The target is a UspA domain-containing protein from Actinomycetota.

Target sequence: MAVMKIIVGVDDSAAGERAARRAVDYARRLGADLDVVFVSHVPATVLAAMGGVPTIGEDFAGAQRTAVWDRIGPIIEGTGARRLDLEGYPPDALVDLATSEKADLVVVGSRGRGDLASLFLGSTSHRVVNHAPCDVLVVRGEEA

Starting minibinder sequence: KIVIVELEGYSSKEIVKFFVNLGRKLREKGIEFYIILDEDNDKLYSLFKEELGNDEVIKLLRVKFPN

Predicted starting complex, target first:
Amino acid sequence: MAVMKIIVGVDDSAAGERAARRAVDYARRLGADLDVVFVSHVPATVLAAMGGVPTIGEDFAGAQRTAVWDRIGPIIEGTGARRLDLEGYPPDALVDLATSEKADLVVVGSRGRGDLASLFLGSTSHRVVNHAPCDVLVVRGEEA
Amino acid sequence: KIVIVELEGYSSKEIVKFFVNLGRKLREKGIEFYIILDEDNDKLYSLFKEELGNDEVIKLLRVKFPN
Repeated sequence: MAVMKIIVGVDDSAAGERAARRAVDYARRLGADLDVVFVSHVPATVLAAMGGVPTIGEDFAGAQRTAVWDRIGPIIEGTGARRLDLEGYPPDALVDLATSEKADLVVVGSRGRGDLASLFLGSTSHRVVNHAPCDVLVVRGEEA
Repeated sequence: KIVIVELEGYSSKEIVKFFVNLGRKLREKGIEFYIILDEDNDKLYSLFKEELGNDEVIKLLRVKFPN
């Protein structure tokens, strides 16, 4: 009997934190393996605005990872969850990981860092809902 | 494939129409769509029922969200 696999996408936001908490609770109750995944991304327009210096881009990604894991780390400490740092476009990276890991469930927040407050469903969540190869849970968020 | 959306927040016809439209697109792909509402949000539930009528494009559930 195969162990269930849950993947949760997180970021440095309240929605990401709620998604992580729900994914931990689900993994515990179901006896599932849990991957907690942050996807770092430095847009070309940001690099252009910063003068295109490669070390600034690397520092930007590192700062993102630090902020995310400072926030999410305490939530997943002691749970046995695996932390993953990926690079790329978050929806594609999550869908690709779910495919390669044969995940049974992808968990995402309703919106993430950088999403417009006017959106009912953030860009990552909307794409994951449409393209994930498995079941998807969009965790509740407070209306801004 | 099943998609579940936990929906919390203020009640508006605009949010209901957005999710009903999403549900129709998901149904075209053979994807089952559930929306879970806070059991205390009667207004949002009523707006969904009004927009859906007898259409089962969304399966509505009401729960008490954990605090």

All structures and binding effects described here are computed, and however plausible, they are not measurements.

What E6D, K29M and F65Y do, basically, is reduce predicted binding. The binder's strand residue E6 forms a salt bridge with target R22 and lies against L137, V139 and R140; the shorter aspartate keeps the bridge but gives up that packing. M29 trades a hydrogen bond to target N130 for packing, and Y65 shifts from target R140 to R22. The starting design remains the template, the best design so far.

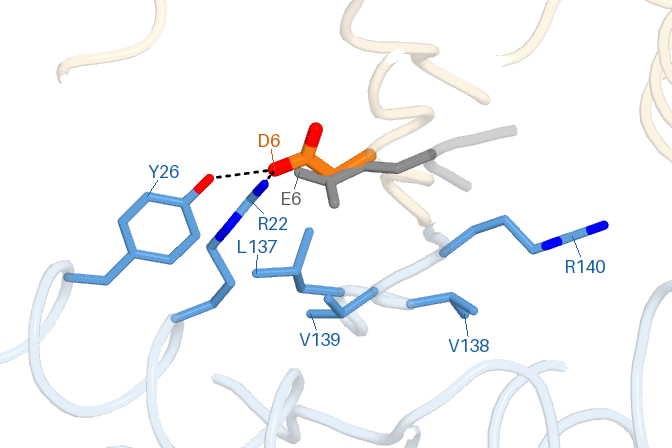
E6D near target R22, Y26 and L137 to R140, with the old side chain gray, the new one orange and target residues blue. Only one of the repeated predictions is pictured each time, with dashes for its possible hydrogen bonds; the text counts only contacts that most of the models share.

On this prediction, V5I and E39K would make binding stronger. Position 5, in the binder's first strand, rests against target V138 before and after, and isoleucine's extra carbon may fill this hydrophobic site better. Loop position 39 has no lasting target contact with either charge. Both substitutions enter the template.

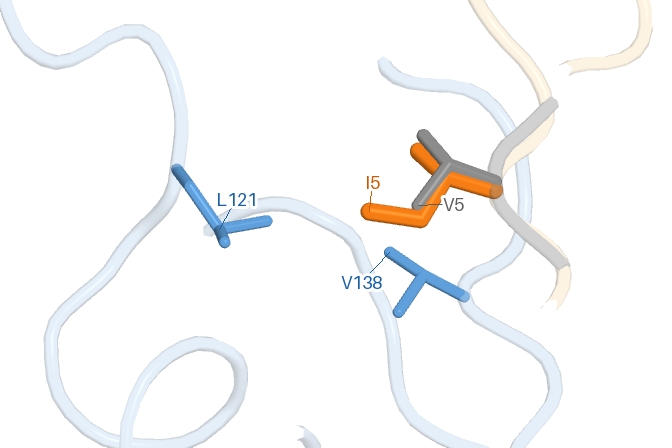
V5I with target L121 and V138.

Following L7A and K17R, the modelled complex is less stable. Neither position engages the target in the template, and A7 only grazes target R140. The cost may be indirect, since binder E8 loses its salt bridge and packing with R140, and binder F19 leaves target F120. The pair is dropped.

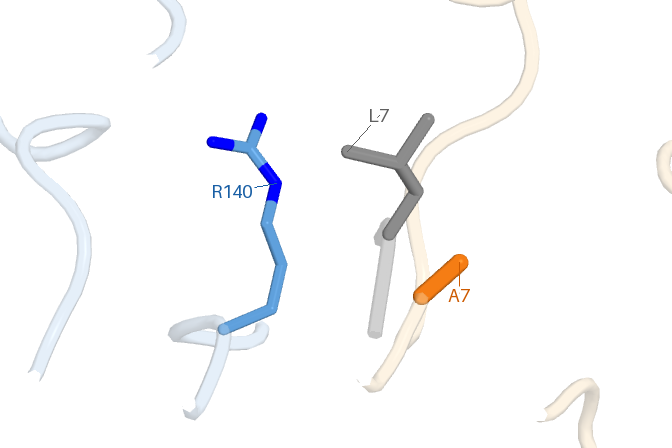
L7A with target R140.

Scoring of E6P, E8R and I58V places their predicted binding far below the template's, with no reliable pose. Proline lacks the amide hydrogen used in strand pairing, which binder E6 makes with target V138. Arginine at loop position 8 puts a positive charge where glutamate paired with target R140. Either could be disruptive, whereas binder I58 lies outside the interface.

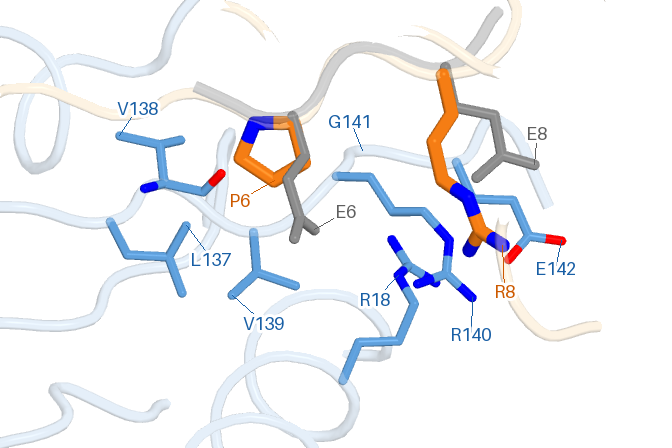
E6P and E8R laid onto the template's pose, with target R18 and L137 to E142.

What V3F, I4W and E6I do is sharply reduce predicted binding, leaving the binder's placement uncertain. In the template, V3 touches target V129, while I4 pairs with the backbone of target V136 and V138 and lies on L137. Two aromatic rings may crowd this strand, and isoleucine at 6 cannot form the salt bridge to target R22.

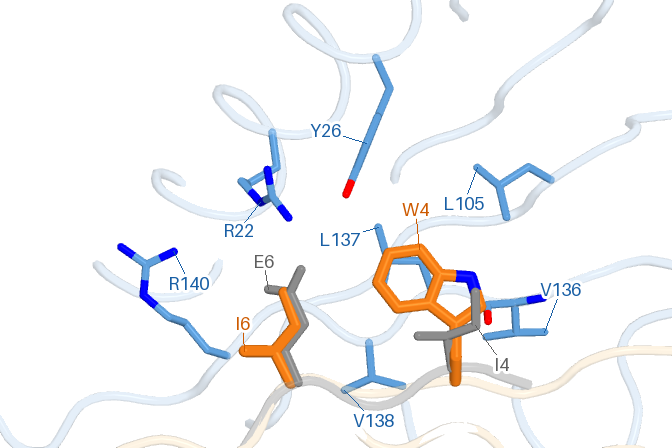
E6I and I4W laid onto the template's pose, with target R22, Y26, L105, V136 to V138 and R140.

On this prediction, K1V, I2D and I5T would make binding much weaker, and no dependable pose emerges. Valine cannot reproduce the side-chain hydrogen bonds from binder K1 to the backbone of target V129 and A132. Aspartate at 2 would sit near the like-charged target D135, and threonine brings a hydroxyl to hydrophobic target V138. Their individual costs are unresolved.

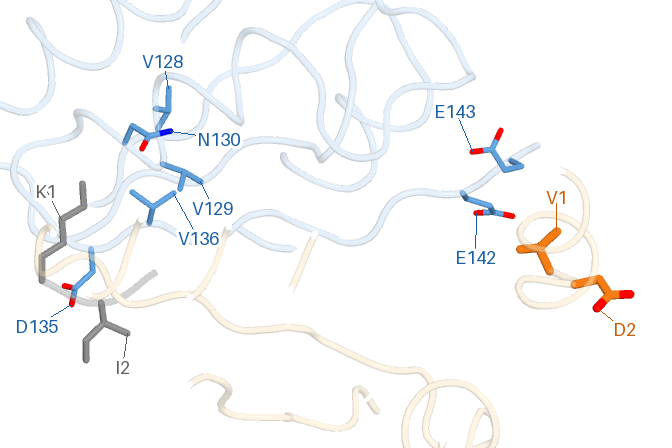
K1V and I2D laid onto the template's pose, with target V128 to N130, D135, V136, E142 and E143.

Following K1R, V3W and L22T, the modelled complex is far less stable and its geometry is doubtful. Arginine preserves the terminal charge but changes its shape, and tryptophan may be too large for V3's place against target V129. The binder's helical L22 only brushes target L121, H126 and N130, but threonine could weaken the helix itself.

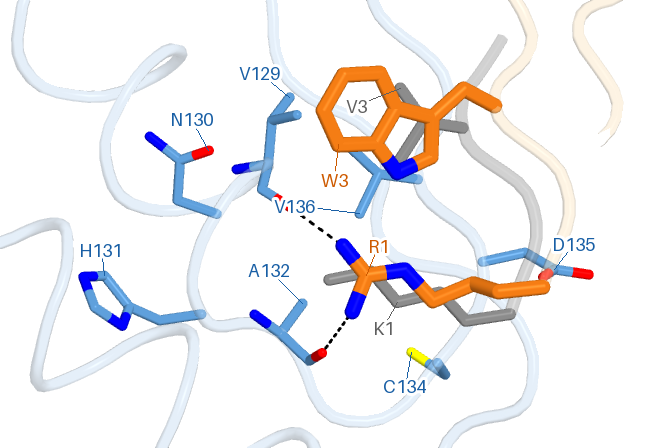
K1R and V3W with target V129 to A132 and C134 to V136.

Scoring of I5V, K29L and F65Y puts predicted binding well below the template's. Valine still meets target V138, but L29 cannot hydrogen-bond to target N130, and Y65 loses the contact with target R140. The result fits a preference for isoleucine at 5, although the other two losses could also explain it.

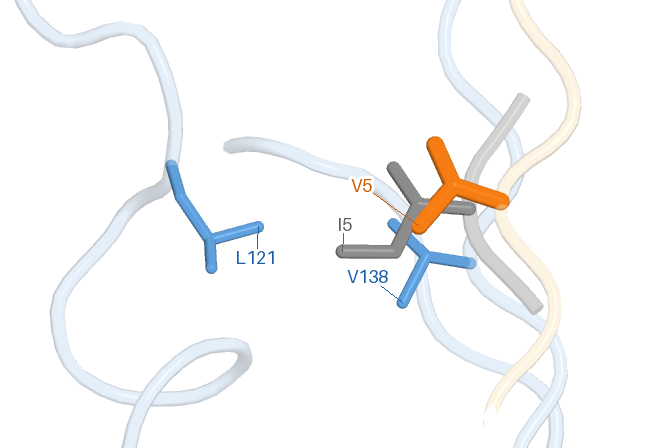
I5V with target L121 and V138.

What I2V, E6R and Y10N do is lower predicted binding. V2 keeps the strand pairing with target V136, and loop residue N10 merely skims target E142. R6 keeps backbone pairing and hydrogen-bonds to target Y26, but replaces the salt bridge to target R22 with a probable repulsion. Binder E8 switches from R140 to R22, evidently without making up the difference.

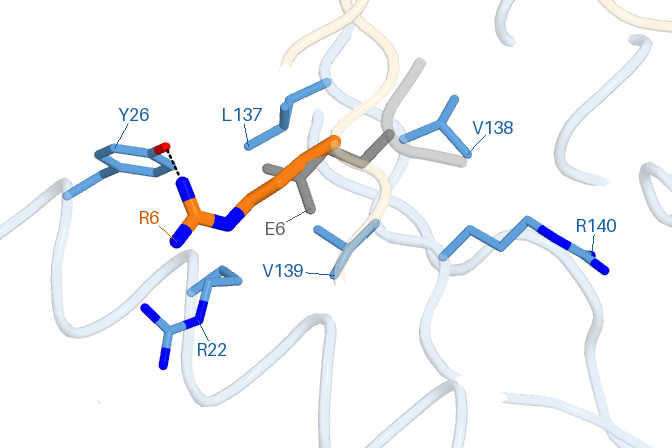
E6R with target R22, Y26 and L137 to R140.

On this prediction, E6L and I15F would weaken binding greatly. L6 packs against target R22, Y26 and L137 but offers no charge, and binder E8 again leaves R140 for R22. In the binder's helix, F15 keeps target F120 and also reaches R140. The added nonpolar contact appears a poor substitute for the original charge pairs.

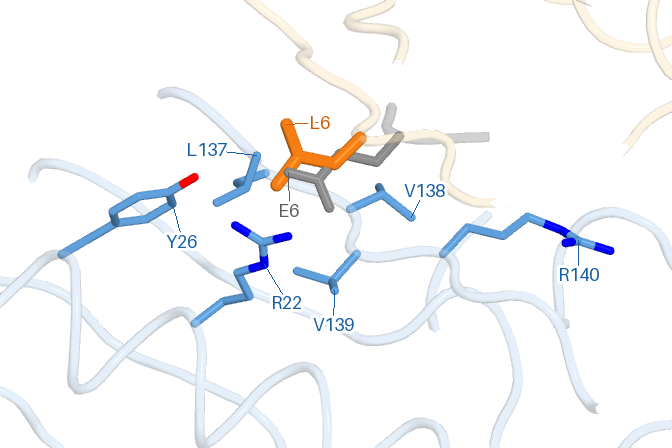
E6L with target R22, Y26 and L137 to R140.

Following I4L and E8Q, the computed complex is much less stable, with no trustworthy pose. Both substitutions look conservative. However, leucine lacks the β-branching that suits binder I4 to its strand beside target L137, and glutamine removes the charge that pairs with target R140. Either feature may matter.

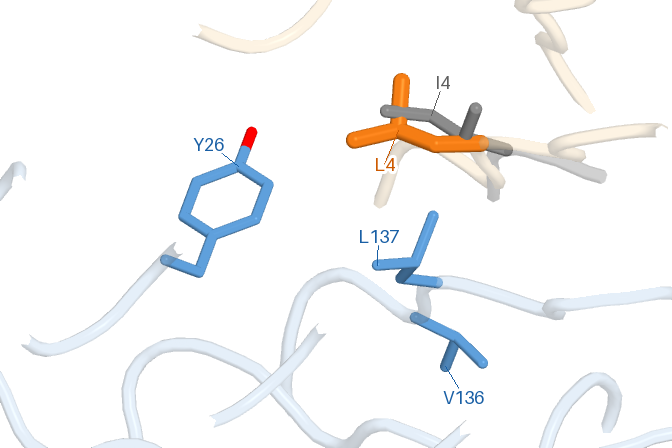
I4L with target Y26, V136 and L137.

Scoring of K1W and P66Q leaves predicted binding far beneath the template's, and the pose is unresolved. Tryptophan removes the amino group that bonds to the backbone of target V129 and A132. Glutamine may loosen the binder's tail, where the backbone of P66 hydrogen-bonds to target R140.

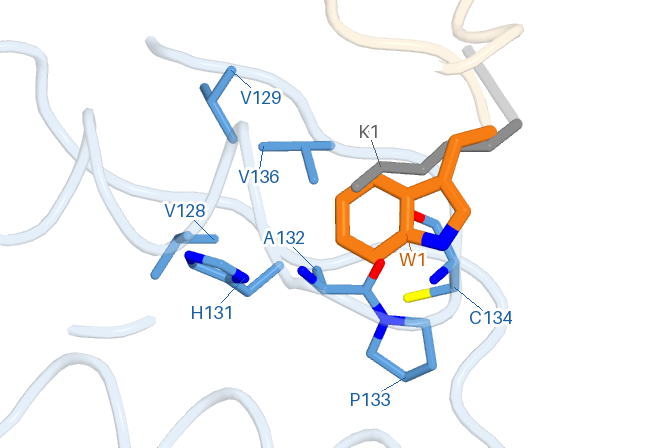
K1W laid onto the template's pose, with target V128, V129, H131 to C134 and V136.

What E6I and P66E do is cut predicted binding substantially. I6 retains strand pairing and contact with target L137, but the salt bridge to target R22 disappears. E66 and its neighbour F65 both disengage from target R140. Since E6I is compatible with a pose here, the earlier loss of one probably involved V3F or I4W.

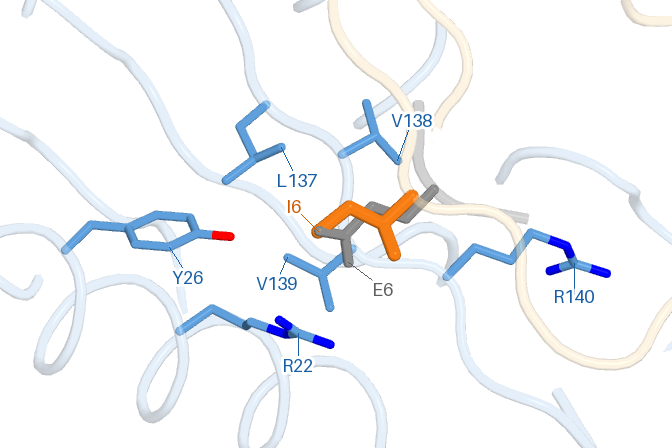
E6I with target R22, Y26 and L137 to R140.

On this prediction, S11D, I31T and L61R would strengthen binding. None of the new residues holds a steady target contact, and loop residue I31 had only grazed target V129. Binder L22 now settles against V129, while binder K29 loses a hydrogen bond to target N130. These contacts do not clearly explain the gain. All three substitutions join the template.

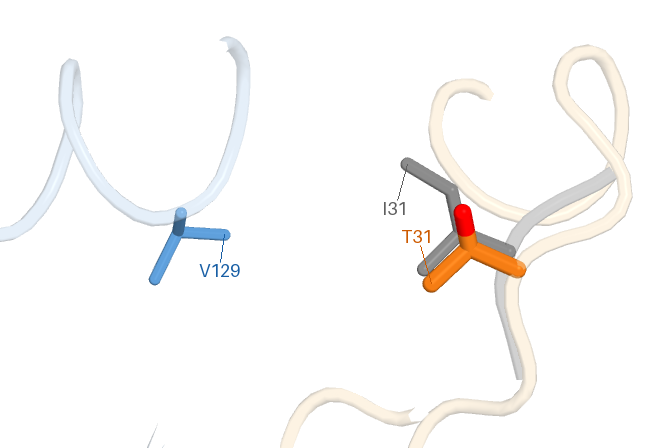
I31T with target V129.

Following K1F, F19Y and N67Y, the modelled complex is less stable. F1 lies against target P133 and C134 but forfeits lysine's hydrogen bond to the A132 backbone. Y19 exchanges packing on target F120 for a bond to its backbone. Terminal Y67 reaches target R22, D25 and R140, while binder P66 lets go of R140. The new contacts apparently do not repay those lost, and the template stands.

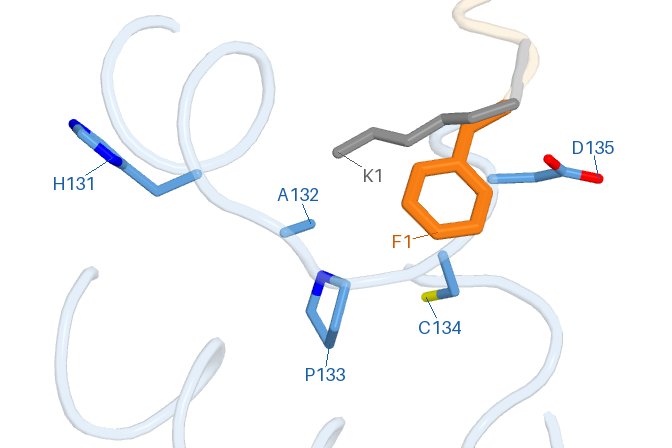
K1F with target H131 to D135.

Scoring of L7A, I15M and I35L places predicted binding above the template's. M15 preserves the helix's contact with target F120, A7 just reaches target R140, and L35 stays off the interface. Binder E8 exchanges its R140 salt bridge for one with target R111, adding hydrogen bonds to S110 and the G141 backbone. This network may explain the gain, despite binder E6 leaving target L137. L7A earlier accompanied a loss, so its own contribution is uncertain. All three are carried forward.

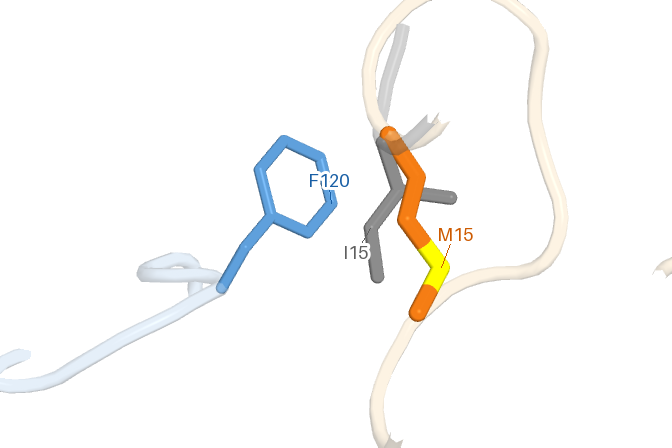
I15M with target F120.

What I2L, E6K and M15W do is severely reduce predicted binding, with no credible pose. Lysine reverses the charge facing target R22, the most evident liability. Leucine may also suit the pairing with target V136 less well, and tryptophan may crowd target F120.

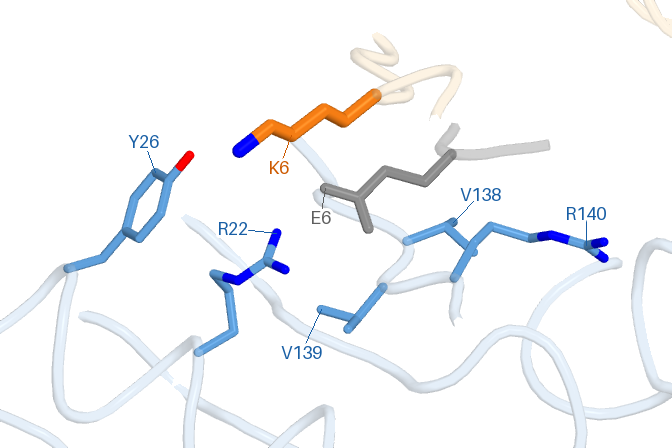
E6K with target R22, Y26 and V138 to R140.

On this prediction, I5W, E8D and K29R would make binding far weaker. W5 adds target V129 to its contacts with L121 and V138, and R29 adds a hydrogen bond to target N130. However, D8 loses target S110 and R111, probably because it is too short, and binder F19 leaves target F120, perhaps displaced by the tryptophan. The template is unchanged.

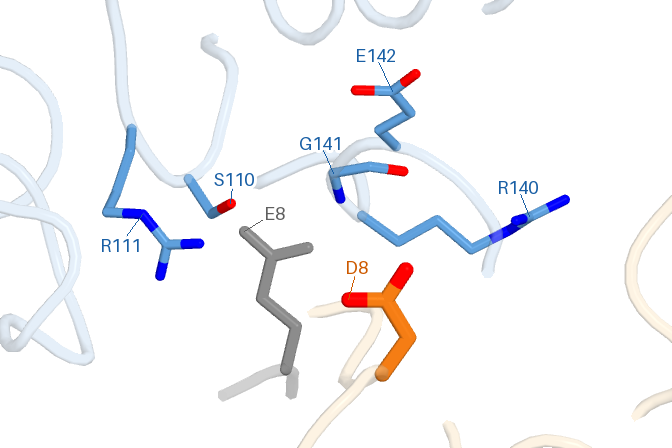
E8D with target S110, R111 and R140 to E142.

The best design overall carries V5I, L7A, S11D, I15M, I31T, I35L, E39K and L61R. Its interface is modelled with confidence, and its predicted binding is far better than that of the starting design.

Final sequence: KIVIIEAEGYDSKEMVKFFVNLGRKLREKGTEFYLILDKDNDKLYSLFKEELGNDEVIKLRRVKFPN

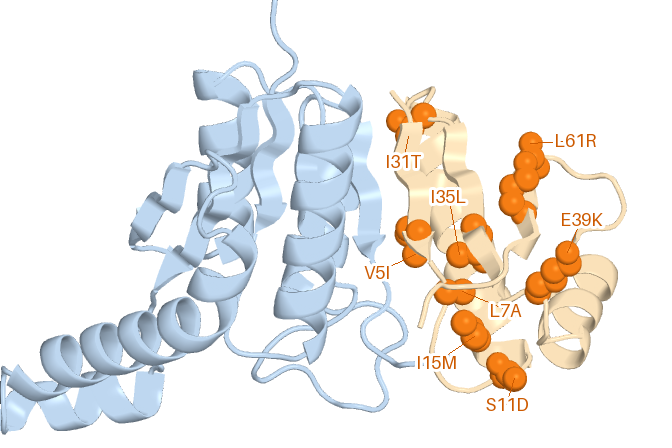
The final complex, with the target pale blue, the binder pale orange and side chains that differ from the start as orange spheres.

The predictions favor a binder whose first strand pairs with target V136 and V138, using compact β-branched side chains at positions 2 to 5. They favor lysine at 1 for the target backbone at V129 and A132, glutamate at 6 for target R22, and glutamate at 8 for target S110 and R111. In the helix, hydrophobic residues at 15, 18 and 19 cover target F120, leucines at 22 and 26 meet target V129, and lysine at 29 bonds to target N130. Binder F65 rests against target R140.

Because substitutions always came in groups, these preferences are inferences. The predictions argue against bulky aromatics at positions 3 to 5, against replacing K1, and against shortening, neutralizing or reversing the charge of E6 or E8, even where the replacement offers new contacts.